A phenylalanine, carried on a loop between a proline and an aspartate, marks the site addressed here on a LytTR family transcriptional regulator from Bacteroides. The binder is a 65-residue miniprotein. All structures and outcomes are computed predictions, and none has been measured at the bench.

Target sequence: MITYMHMNEYEILIASPFDREYLVAEICHKLLFAEINQEHGYLEIQIYPTSNQKIVLSLKKFVEAITAAKKHLQAKHIHVVAVNNITILHKDSNKVCLVYENMIFATVSANFLEINIPKGSFLKLPLDKLLEILNSYIT

Starting binder sequence: QEARIREVLRIARAAKPSYARIPPADVEVERRGESTFYRFEADGFRWEVMERRGRLYFVDARPLN

In the starting model, target F18 lies against binder I11 and A15 of helix 1, V49 of strand 3, and L56 and F58 of strand 4. Strand 4 also forms backbone hydrogen bonds with target M1, S16 and F18, while binder arginines pair with nearby acidic residues. Each variant is built on, and compared with, the best sequence so far, called the working design. All mutations are in the binder.

A12→F + E34→D alters a helix 1 alanine that grazes target F18 and a loop glutamate with no lasting target contact. The variant scores above the starting design, and both mutations are kept. F12 now rests against F18 while D34 makes no steady contact, so added aromatic packing is the likelier cause, although the mutations are not tested separately.

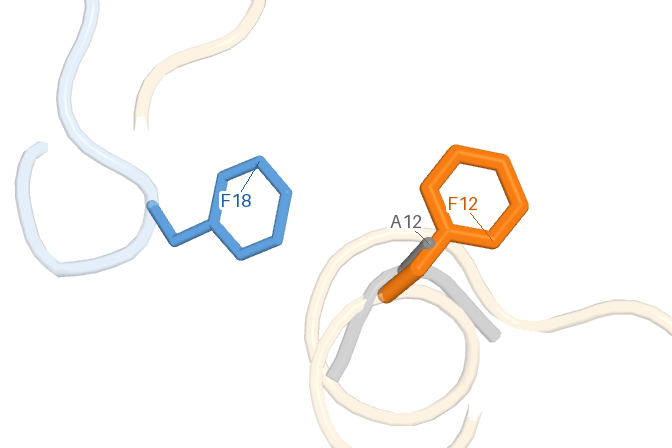
A12→F beside target F18, with the old side chain in gray, the new one in orange and target residues in blue. In every panel, a dashed line is a polar contact in that particular model; some don't hold up in repeat predictions, and the text doesn't count them.

In R53→K + F58→L, the loop arginine only brushes target C28, whereas the phenylalanine packs against target F18 and shares backbone hydrogen bonds with M1 and S16. The pair scores level with the working design and is not adopted. K53 has no persistent partner, and L58 keeps the F18 contact and the S16 bond but not the M1 bond. Leucine seems an adequate hydrophobic substitute in this combination.

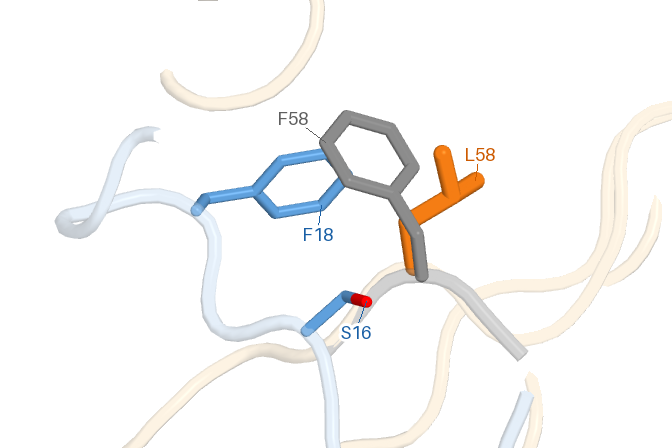
F58→L with target S16 and F18.

V8→W + D60→S replaces a helix 1 valine at the fringe of target F18 and a strand 4 aspartate that has no steady target contact. It is predicted to destabilize the complex and is discarded. Neither new residue engages the target, and the contacts do not explain the decline.

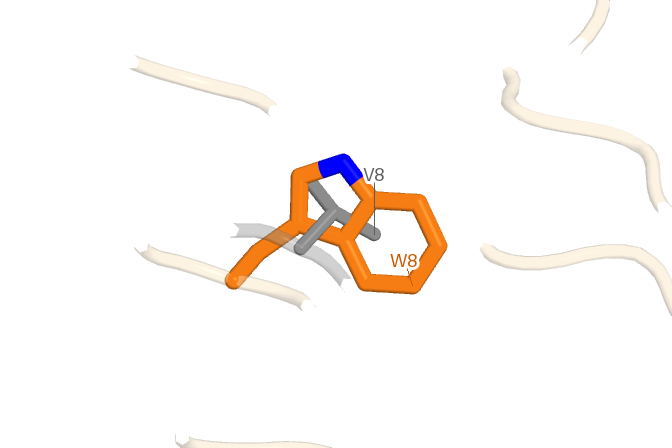
V8→W, with no target residue near enough to be drawn.

F58→I changes only the strand 4 phenylalanine that meets target F18 and bonds to the backbone of M1 and S16. This variant scores far below the working design. I58 retains the F18 contact and S16 bond and loses the M1 bond, just as leucine does. The difference may therefore lie in shape, since isoleucine branches next to the backbone and could fit this space poorly.

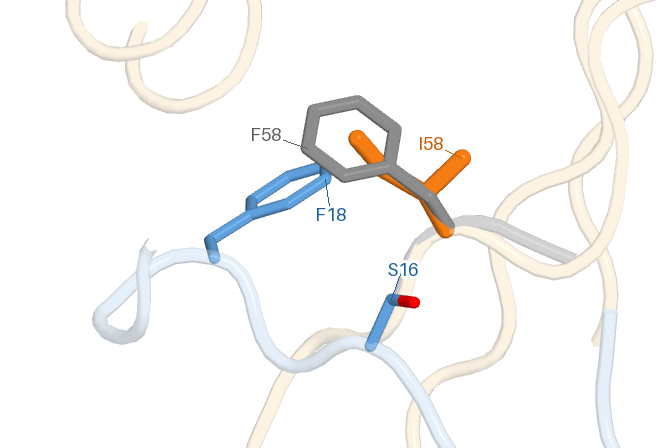
F58→I next to target S16 and F18.

Q1→S + L56→N involves the binder's N-terminal residue, which has no stable target contact, and a strand 4 leucine that both packs against target F18 and hydrogen-bonds to its backbone. Predicted to stabilize the complex, this variant becomes the working design. N56 preserves both interactions and S1 adds none, leaving the gain without an evident structural cause or a single mutation to credit.

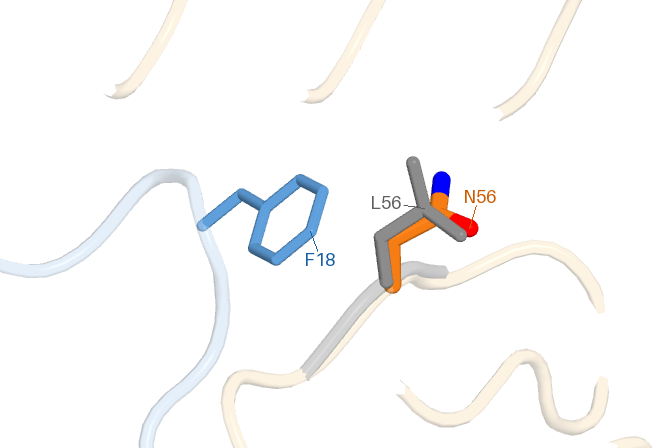
L56→N alongside target F18.

Y57→M replaces a strand 4 tyrosine that lies across target L13, A15, S16, P17 and E26 and forms a hydrogen bond with E26. The predicted destabilization is large, and tyrosine stays. The variant cannot be placed reliably on the target, plausibly because methionine supplies neither the broad ring nor the hydroxyl that this patch accommodates.

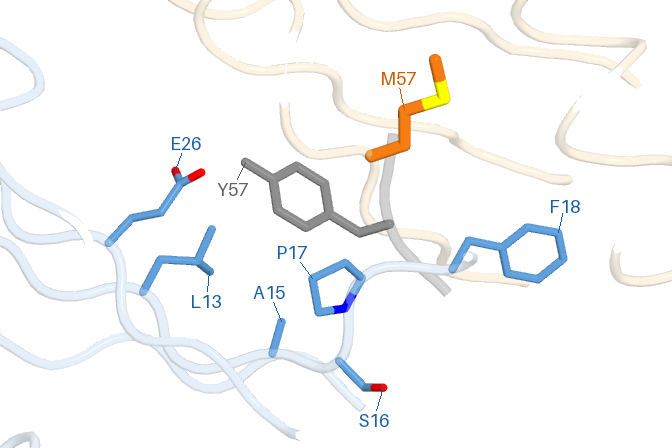
Y57→M among target L13, A15, S16, P17, F18 and E26.

F12→Y + F58→Y adds a hydroxyl to each of two binder rings that contact target F18, with F58 also bonded to the S16 backbone. The pair scores far below the working design. Y58 keeps its contacts and adds a backbone bond to target M1, but Y12 only skims F18 and binder A15 loses touch with it. The hydroxyls may crowd this nonpolar cluster or be costly to bury, and either could be responsible.

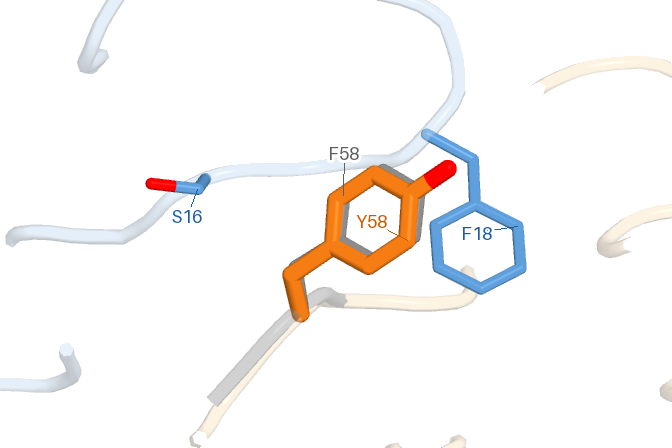
F58→Y with target S16 and F18.

I11→R puts a charged residue in place of a helix 1 isoleucine that leans on target F18. It scores above the working design and is carried forward. R11 still contacts F18, and binder R52 recovers a salt bridge to target E11 seen in the starting model. Arginine can lay its aliphatic stem or its cationic tip against an aromatic ring, and extra positive charge may also suit this acidic site.

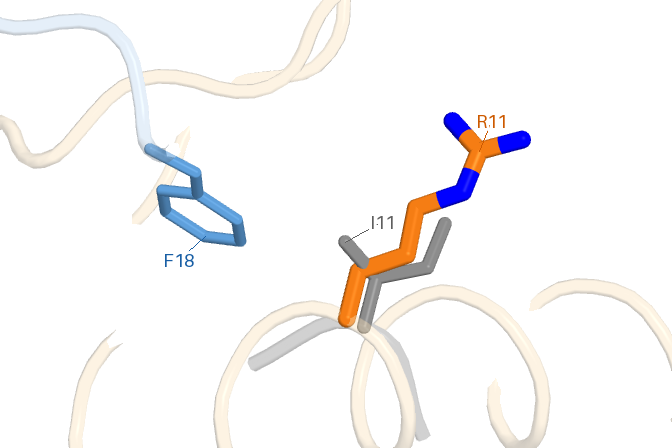
I11→R beside target F18.

R55→W + F58→Q changes two strand 4 residues. R55 packs against target P17 and forms salt bridges with D19, E26 and E35, despite the like charge of nearby target R20, while F58 contacts target F18 and the S16 backbone. The combination is predicted to destabilize the complex greatly and is dropped. No dependable binding arrangement emerges, probably reflecting the lost salt bridges, the lost ring at 58, or both.

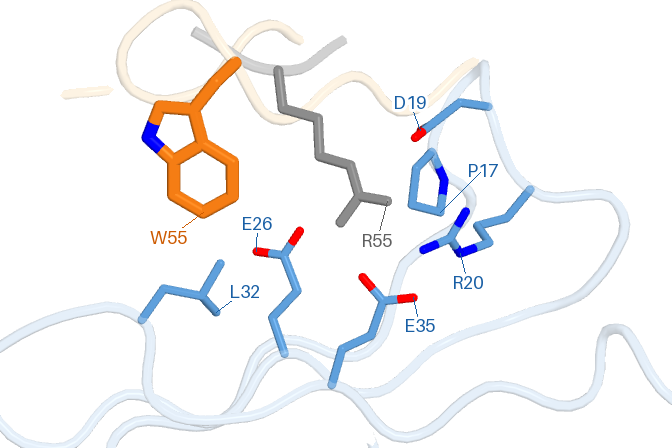
R55→W, overlaid on the working design's pose, with target P17, D19, R20, E26, L32 and E35.

On strand 3, M50→Q + R52→E replaces a methionine that touches target I2 and an arginine paired with target E11. The result falls far below the working design, and its position on the target is uncertain. A glutamate at 52 could repel E11, and glutamine is a more polar partner for I2, but the two effects cannot be separated.

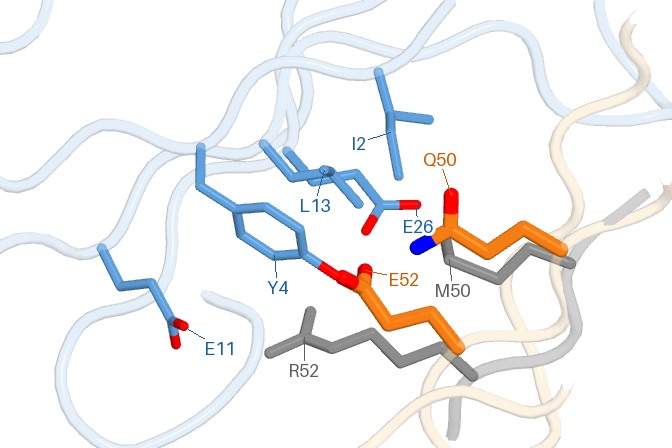
M50→Q + R52→E, superposed on the working design's pose, with target I2, Y4, E11, L13 and E26.

R11→I + F58→W restores the original helix residue and enlarges the strand 4 ring. Both outgoing residues contact target F18, and F58 also bonds to the S16 backbone. A large destabilization is predicted, so neither mutation is kept. I11 and W58 both reach F18, and W58 adds packing against target S16 and a backbone bond to M1, yet binder F12 loses its F18 contact. The bulky indole may displace F12, compounding the reversal of a favorable mutation.

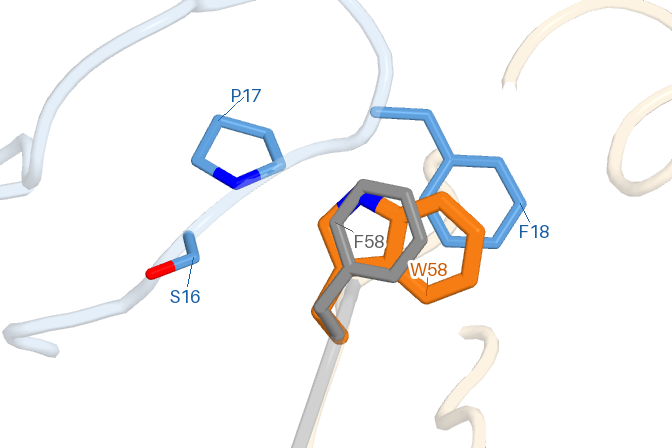
F58→W near target S16, P17 and F18.

A15→F + F58→Q adds a ring to helix 1 and removes one from strand 4, at two binder positions that both touch target F18. The variant scores below the working design and is set aside. F15 packs against F18, whereas Q58 retains only the backbone bond to target S16. The new ring apparently does not make up for the old one.

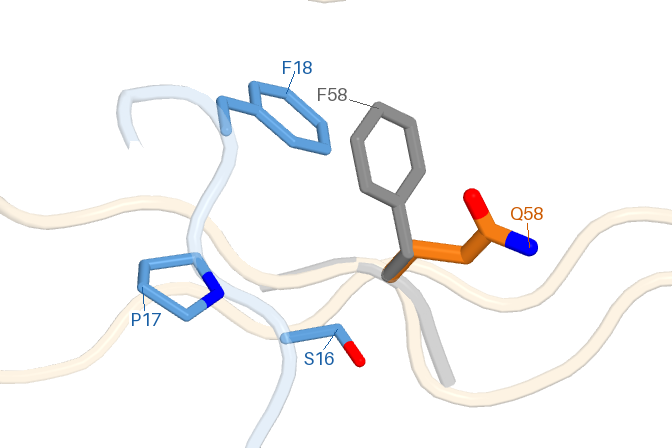
F58→Q with target S16, P17 and F18.

R55→Y exchanges just the arginine that lies against target P17 and bridges to D19, E26 and E35. It is predicted to destabilize the complex severely, and the binder no longer has a well-defined placement. A neutral ring cannot balance this cluster of carboxylates, which may also account for the earlier result with tryptophan.

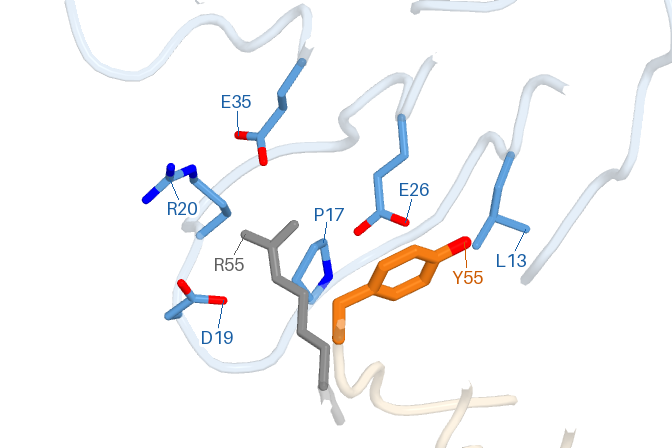
R55→Y, overlaid on the working design's pose, with target L13, P17, D19, R20, E26 and E35.

N56→Y revisits the strand 4 residue that contacts target F18 and bonds to its backbone. Predicted stability is essentially unchanged, and asparagine is retained. Y56 makes both interactions, although binder R52 and R53 lose their salt bridges to target E11. The position may be tolerant because its hydrogen bond uses the main chain.

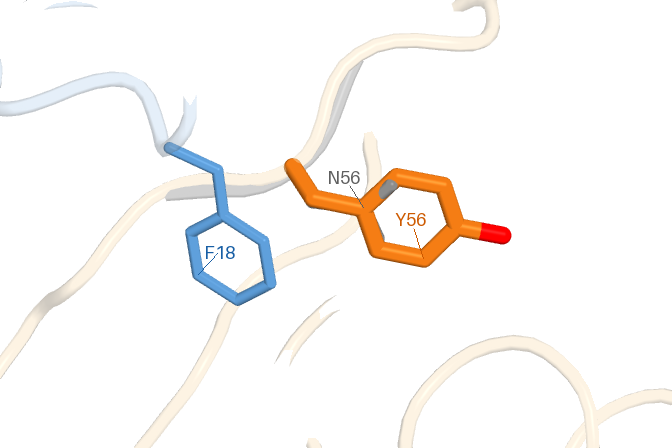
N56→Y next to target F18.

F12→Y + R55→Y places tyrosine at the helix position packed against target F18 and at the strand position that engages target P17, D19, E26 and E35. This variant scores far below the working design and yields no trustworthy model of the complex. R55→Y alone suffices for such a drop, so little can be inferred about Y12.

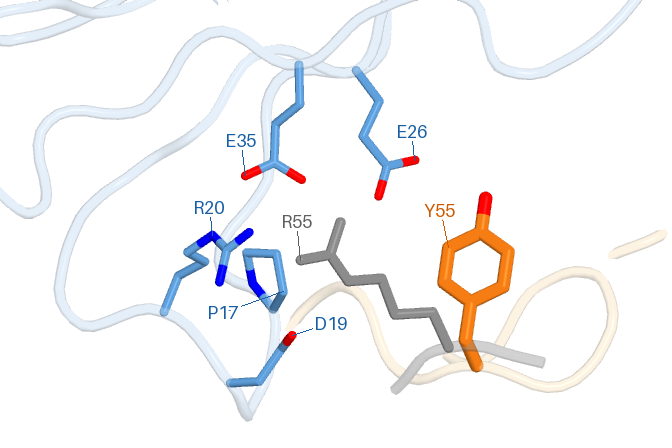
R55→Y from the double variant, superposed on the working design's pose, with target P17, D19, R20, E26 and E35.

F12→N substitutes a small amide for the helix 1 ring that rests on target F18. The mutation is predicted to destabilize the complex sharply and is rejected. N12 still touches F18, but binder A15 no longer does, and the salt bridge from binder R53 to target E11 disappears. A large nonpolar side chain here probably helps seat the helix around F18.

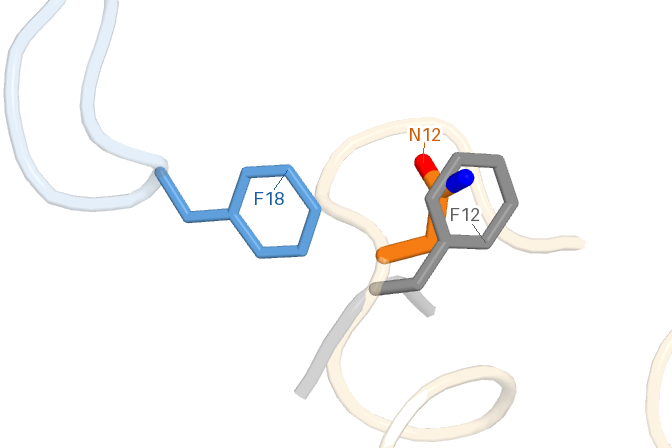
F12→N beside target F18.

The best design overall carries Q1→S + I11→R + A12→F + E34→D + L56→N. It scores far above the starting design, and its interface is predicted with confidence.

Final binder sequence: SEARIREVLRRFRAAKPSYARIPPADVEVERRGDSTFYRFEADGFRWEVMERRGRNYFVDARPLN

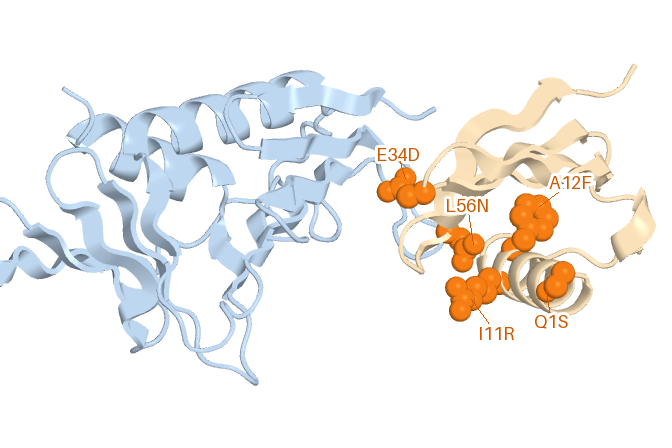
The final complex, with the target in pale blue, the binder in pale orange and side chains that differ from the start as orange spheres.

The predictions favor a binder that surrounds target F18 with positions 11, 12, 15, 49, 56 and 58, while the backbone of 56, 58 and 59 bonds to target F18, S16 and M1. Arginine is preferred to isoleucine at 11, and phenylalanine suits both 12 and 58, with leucine a possible alternative at 58. Position 56 accepts varied side chains. Beside this cluster, the models favor tyrosine at 57 for the surface around target P17 and E26, and arginine at 55 for target D19, E26 and E35. Less direct evidence supports a hydrophobic residue at 50 against target I2 and a positive one at 52 near target E11.

The clearest changes to avoid are an aromatic residue at 55, methionine at 57, isoleucine at 58 and a small polar residue at 12. Tyrosine at 12, tryptophan at 8, a negative charge at 52, and tyrosine, tryptophan or glutamine at 58 also appear in disfavored variants, though always alongside another mutation.